Designing a nanobody against a DUF7668 domain-containing protein

The target is a DUF7668 domain-containing protein from Amycolatopsis.

Target sequence: MEGRRMEDTAPREVEDLVFQAVSMLVSGDVAGLERWTGGLRMSAAQMRAALDDYDAEFVLPSKPEQMSSTDFYDAAKERPWFRVDTFLRTANGPTDLVLQLDVFQDESGRYTLLVNNIFIP

Starting nanobody, numbered sequentially along the chain: QVQLVESGGGLVQPGGRLRLSCAASGFTVTPDIIQWYRQSPGTERELVAAILVSFGITDYGDSVKGRFTISRDNAKTTVYLEMNSLKPEDTATYYCSAILGLDTYWGRGTQVTVSS

Modelled complex:
Amino acid sequence: MEGRRMEDTAPREVEDLVFQAVSMLVSGDVAGLERWTGGLRMSAAQMRAALDDYDAEFVLPSKPEQMSSTDFYDAAKERPWFRVDTFLRTANGPTDLVLQLDVFQDESGRYTLLVNNIFIP
Amino acid sequence: QVQLVESGGGLVQPGGRLRLSCAASGFTVTPDIIQWYRQSPGTERELVAAILVSFGITDYGDSVKGRFTISRDNAKTTVYLEMNSLKPEDTATYYCSAILGLDTYWGRGTQVTVSS
């Protein structure tokens, strides 16, 4: 864990973007999240299905949740800047359903997010 | 004015190939994502391919995976769809779209017809 997988490897700006993505997903705005991510990796229909299969009433937390991020290397594919995992939450606390995002920053400083998966680890 | 102009459509025999182009103009910054959609009469639009423009990360619809390739010209704001092993079921109007932030822009489409 020496400095690579601690929460402080994700900039505060990324935490705000992840919170916004969670907010859209929880409020049922899967169409908006698809528009923001271009439907790359997961479509609105796939996101909706993953939430419906879990059969829980998700809520927006009052503040950004603690998240983990990792760099990962794939010699056959371009490595994302970070992969962020955050647990979706109900009124009774966090669930084991994870929203996994890949977060890219271009040379101009603009961030783009992809919804890589919604899954139980 | 922001414009997306598709070109390269036409009539081709099964097993043939075509290359579509999507020329983007009037954007002050590079779009985040460019997509190809297609639609046949009486059906819903189908996402065919998408590219995260600044990073070259791509994805494809299941029906075209392995046959179609999306790419970009880094020196120009043009995105291509290379279509190989074309089938009659690929017959559709193909639309380019661009995403910049929360805004989505659409082209007018180009017709691809694969004759049996």

All structures and binding outcomes here come from computational prediction, not from measurement.

The first candidate carries I33N in CDR1, and predicted affinity falls. In the parent, the binder's I33 rests against target T37, G38 and L40, where a helix runs into a loop. With asparagine, the model cannot place the binder reliably. A polar amide is probably a poor substitute for a hydrocarbon side chain on this patch.

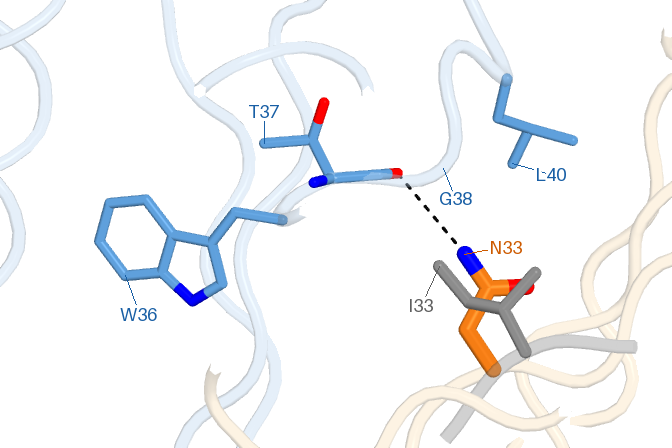
I33N, with the old side chain in gray, the new one in orange, and target W36, T37, G38 and L40 in blue. Only one of the repeated predictions is pictured each time, with dashes for its possible hydrogen bonds; some don't hold up in repeat predictions, and the text doesn't count them.

The edit I57M in CDR2 is expected to reduce affinity. The parent's isoleucine lies against target F104, and the methionine version has no dependable bound structure. Both residues are hydrophobic, so the difference may be shape: a stiff, branched side chain could fit the ring better than a long, flexible one.

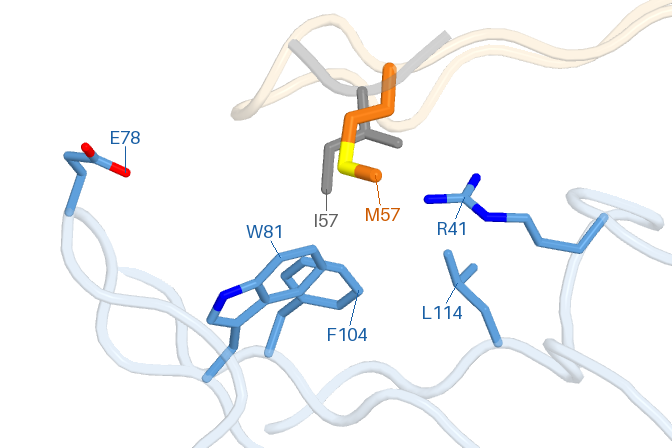
I57M with target R41, E78, W81, F104 and L114.

With V53I, also in CDR2, predicted binding is essentially unchanged. Neither residue makes lasting contact with the target, so the extra carbon has little to act on. The parent keeps valine.

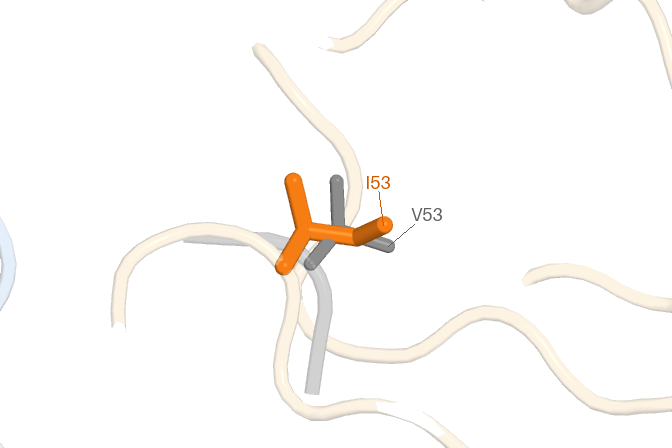
V53I, with no target residue near enough to be drawn.

For L100A in CDR3, the predicted effect is negative. The leucine only grazes target R110, yet the alanine version has no well-defined binding position. So light a contact does not explain the loss, though leucine might also support the shape of its own loop.

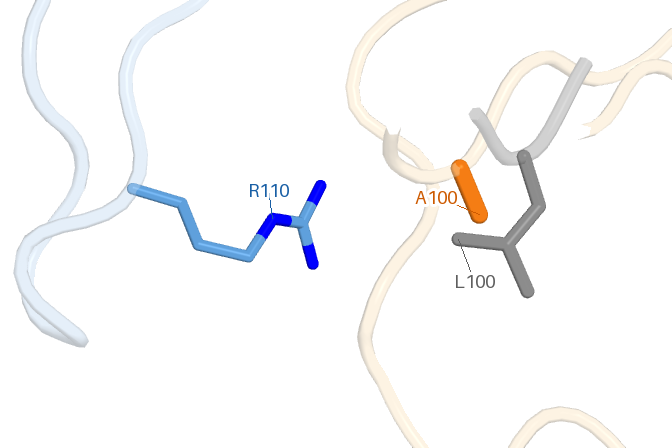
L100A beside target R110.

The next candidate carries D59N in CDR2, and predicted affinity rises. The binder's aspartate lies against target L40 and hydrogen-bonds to the backbone of R41. Asparagine keeps the L40 contact and bonds instead to the backbone of G39 and L40, while binder S54 comes to rest on target D106. An amide can both donate and accept hydrogen bonds, and costs less to bury than a charge, which likely suits this stretch of exposed backbone. This candidate becomes the parent.

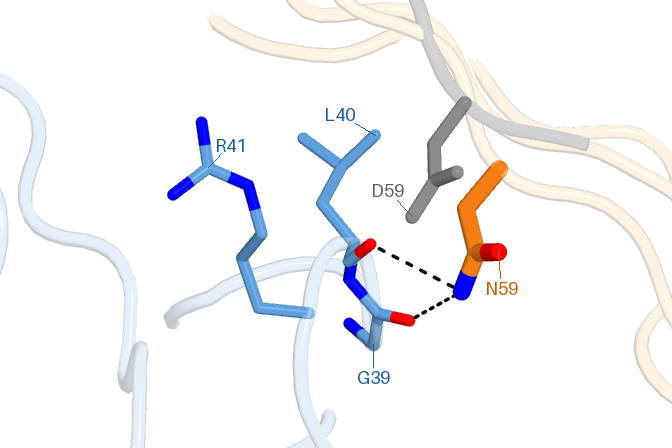
D59N with target G39, L40 and R41.

I33S is predicted to be very damaging. In this parent the isoleucine touches target T112 as well as T37, G38 and L40, linking the loop region to a strand. With serine, no trustworthy complex emerges. Like asparagine, it is polar and presumably cannot replace that nonpolar packing.

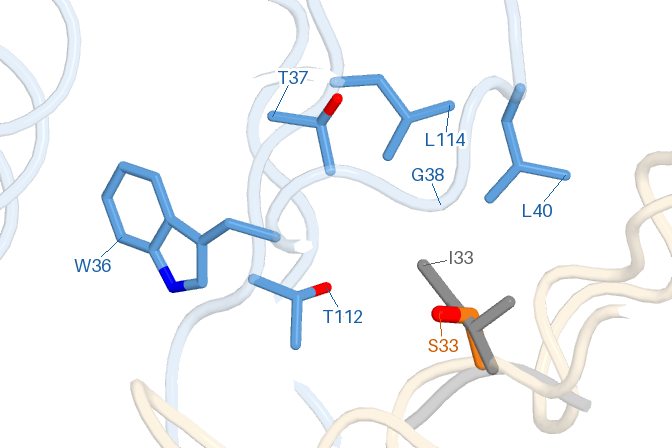
I33S with target W36, T37, G38, L40, T112 and L114.

With D32R + L52V, predicted binding is much weaker. The parent's D32, in CDR1, forms a salt bridge with target R110 and both touches and hydrogen-bonds to T112, although it sits near the like charge of D106. Its L52, in CDR2, covers target F104 and T112. The candidate cannot be positioned with confidence. Arginine would put a positive charge near R110, and valine would shorten a hydrophobic contact, so either or both could be responsible.

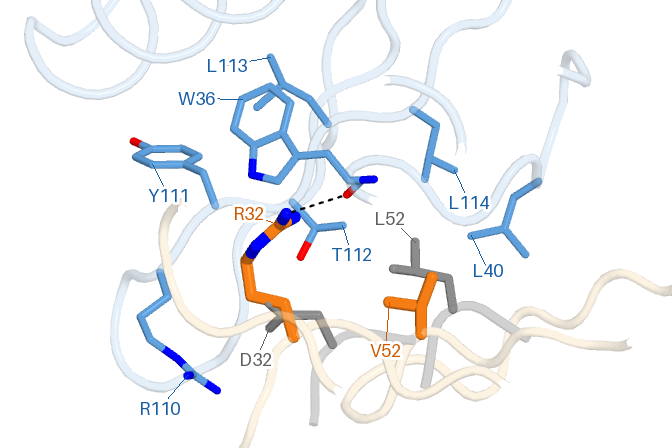
D32R + L52V with target W36, L40, R110, Y111, T112, L113 and L114.

F55V in CDR2 has a strongly negative predicted effect. The parent's ring lies against target D74, K77, R79 and F104, and with valine the binding position becomes uncertain. A flat aromatic face can pack against other rings and along the long side chains of lysine and arginine. Valine is probably too small to span them.

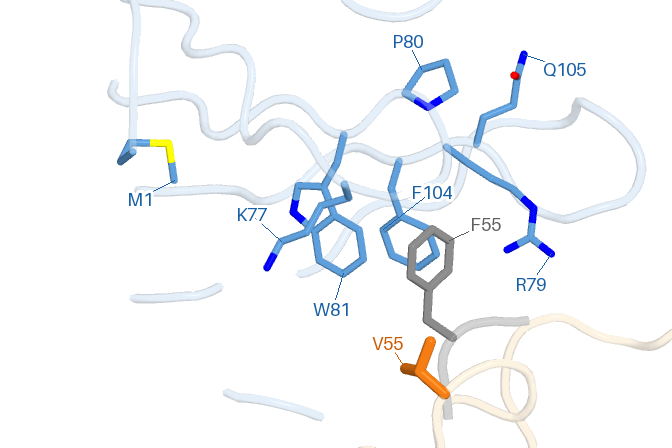
F55V with target M1, K77, R79, P80, W81, F104 and Q105.

At the neighbouring position, S54L is expected to reduce affinity sharply. The parent's serine touches target D106, and its backbone hydrogen-bonds to R79. The leucine version yields no reliable arrangement. A bulky nonpolar group may be hard to accommodate between these charged residues.

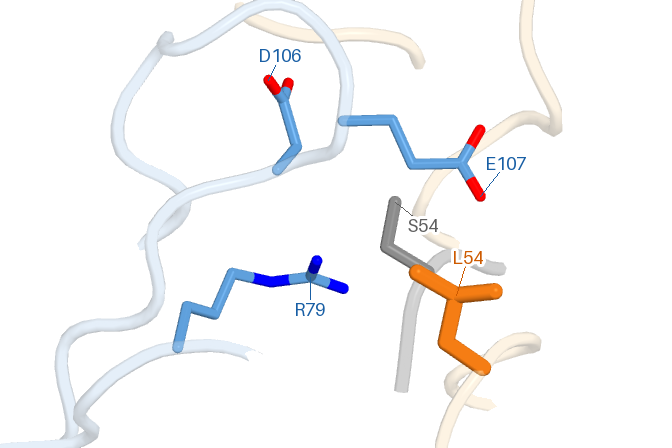
S54L with target R79, D106 and E107.

I99N in CDR3 is predicted to be advantageous. Isoleucine only brushes target R35, W36 and G38, whereas asparagine hydrogen-bonds to the backbone of R35 and W36. Backbone carbonyls near the end of a helix often lack partners, and the amide plausibly supplies one. Elsewhere, the binder's framework residue L47 gains contact with target E34, while binder D32 lets go of target T112 and binder S54 stops packing on target D106. The new parent carries D59N + I99N.

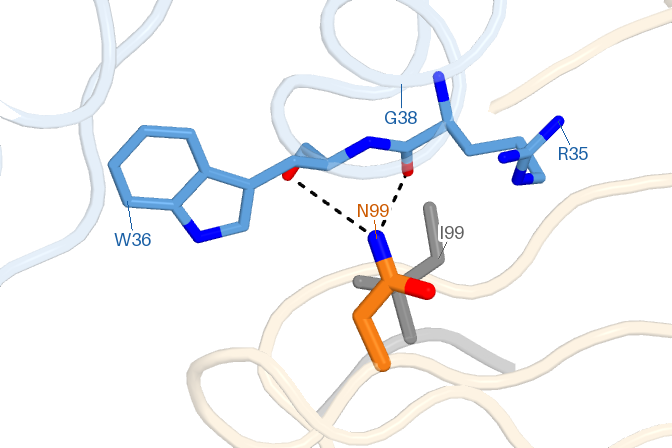
I99N with target R35, W36 and G38.

With S54W, predicted affinity falls. Serine now makes only marginal contact with target K77 and D106. Tryptophan hydrogen-bonds to D106 and lies against D106 and E107, and binder L102 reaches target Q20, but binder I33 loses target G38. The large ring may gain its contacts at the expense of the fit elsewhere. Size alone cannot be the whole explanation, since the smaller leucine cost its own parent more.

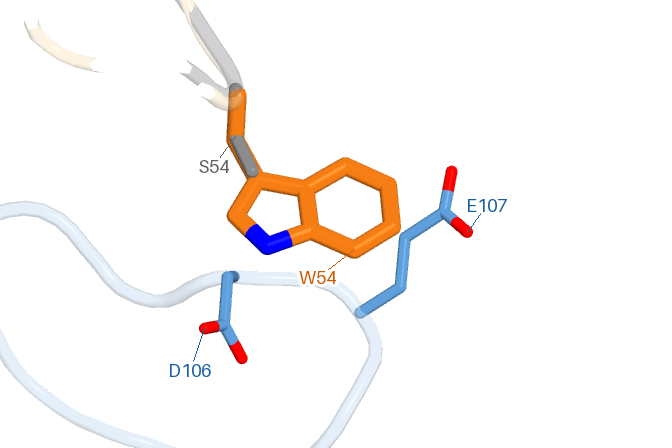
S54W with target D106 and E107.

For D32Y + N59V, the predicted effect is strongly negative, and the model finds no convincing complex. Tyrosine removes the charge that pairs with target R110. Valine has no side-chain group to bond with the backbone of target G39 and L40. Two polar anchors are removed together, and their shares in the loss cannot be separated.

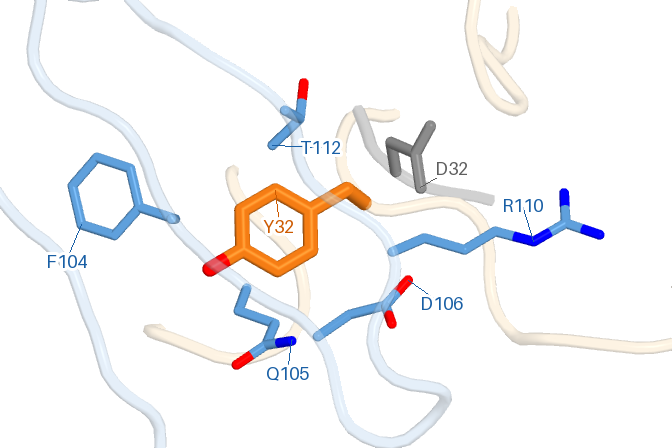
D32Y with target F104, Q105, D106, R110 and T112.

I33S, now made in the parent carrying N99, again gives much weaker predicted binding. This time the contacts can be followed: serine just skims target G38 and L40, and no longer reaches T37 or T112. Binder Q35 loses a hydrogen bond to the backbone of target R35, and binder A50 loses target G38. Binder Y37, L47 and L52 make new contacts with target E34, G39 and L40, respectively, but these apparently cannot make up for the missing isoleucine.

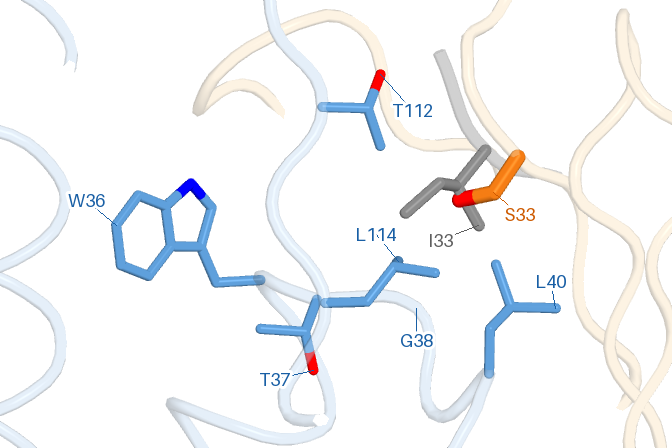
I33S with target W36, T37, G38, L40, T112 and L114.

The pair S54A + G56D in CDR2 is expected to enhance affinity. Where serine hardly meets the target, alanine rests on target D106 and its backbone hydrogen-bonds to R79. Glycine 56 has no steady partner, but aspartate lies against target K77 and forms a salt bridge with it. Binder F55 also picks up contact with K77. A small residue at 54 and a complementary charge at 56 may seat the loop more closely, though neither edit is tested alone. Both pass into the new parent.

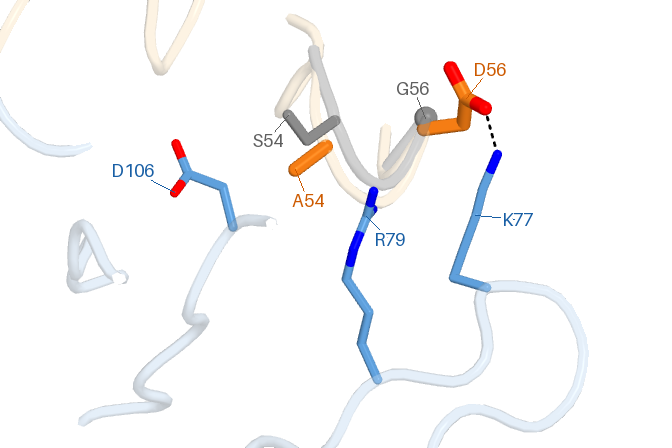
S54A + G56D with target K77, R79 and D106.

When F55V is made in this parent, predicted affinity again falls steeply. Phenylalanine here contacts target D74, K77, R79, W81 and F104, while valine keeps only a faint touch on K77. The changes spread: binder I33 loses target G38 and T112, and binder L52 loses T112, despite new contacts from binder V29 to target S108 and from binder N59 to target G39. The ring seems to help position the whole nanobody.

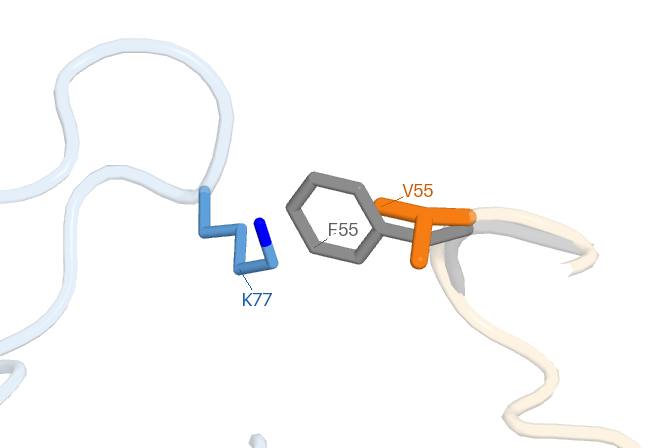
F55V beside target K77, with the old binder superimposed on the new pose.

G101I in CDR3 is predicted to be highly damaging. Glycine has only slight contact with target W36 and R110. The isoleucine's backbone hydrogen-bonds to W36, and binder Q35 and Y37 gain hydrogen bonds around target E34 and G38. However, binder N99 loses its bond to the W36 backbone, and binder A54 leaves target D106. Glycine may permit a loop shape that a branched residue cannot adopt, so added hydrogen bonds need not mean a better design.

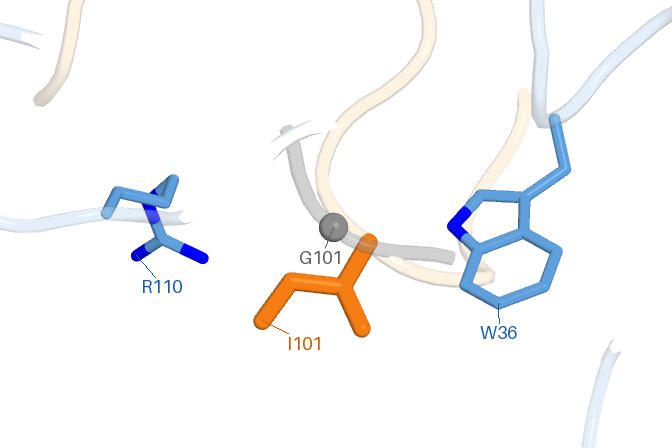
G101I with target W36 and R110.

With T58N in CDR2, predicted binding is far weaker. Both residues merely graze target L40. Binder A54 loses its contact with target D106, and binder R72 moves away from the like charge of target K77, which would ordinarily be welcome. These contacts do not account for so large an effect.

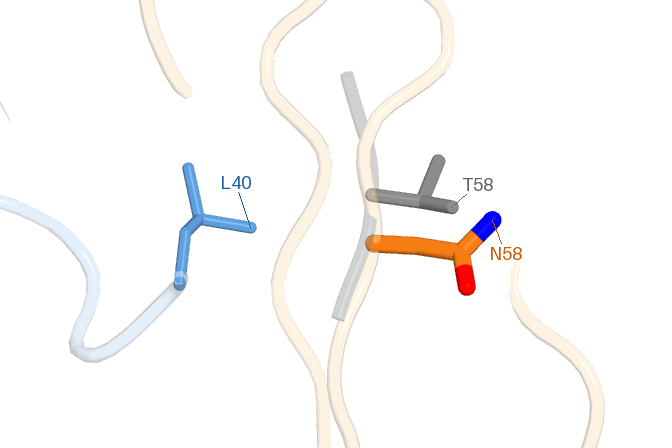
T58N beside target L40.

For D32S, the predicted effect is negative. Serine only lightly touches target R110 and T112, the salt bridge to R110 is gone, and binder D56 no longer packs against target K77. With position 32 edited alone, the result suggests that attraction to R110 outweighs repulsion from target D106. That also fits both earlier double edits that removed this aspartate.

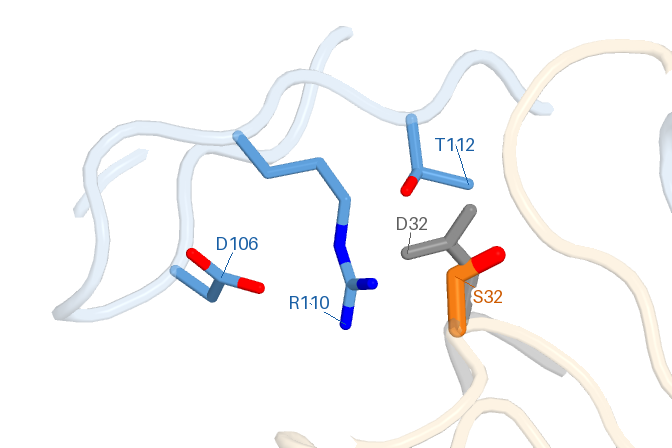
D32S with target D106, R110 and T112.

The best design overall carries S54A + G56D + D59N + I99N. Its predicted binding is much stronger than that of the starting nanobody, and its interface is modelled with confidence.

Final sequence: QVQLVESGGGLVQPGGRLRLSCAASGFTVTPDIIQWYRQSPGTERELVAAILVAFDITNYGDSVKGRFTISRDNAKTTVYLEMNSLKPEDTATYYCSANLGLDTYWGRGTQVTVSS

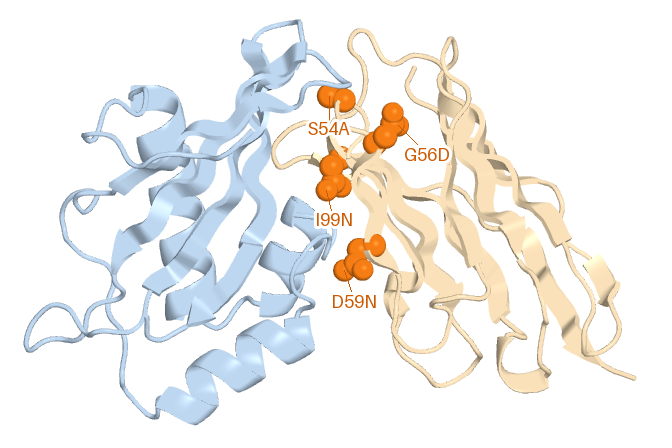
The final complex, with the target in pale blue, the binder in pale orange and the side chains that differ from the start as orange spheres.

Against this target, the predictions favor a hydrophobic centre with well-matched polar groups around it. The binder's I33 covers target T37, G38, L40 and T112, and its aromatic F55 spans target D74, K77, R79, W81 and F104. Binder I57 and L52 add branched hydrophobic contacts with target F104, although L52 is never edited alone. Asparagines at binder positions 59 and 99 suit the target's exposed backbone at G39 and L40 and at R35 and W36. Aspartate at 32 pairs with target R110, and aspartate at 56, favored together with alanine at 54, pairs with target K77.

The predictions argue against polar residues at binder position 33, a small side chain at 55, methionine at 57, bulky residues at 54 and loss of the negative charge at 32. They also favor keeping binder T58, L100 and G101, where the edits tried reduce predicted affinity even though these residues make little direct contact with the target.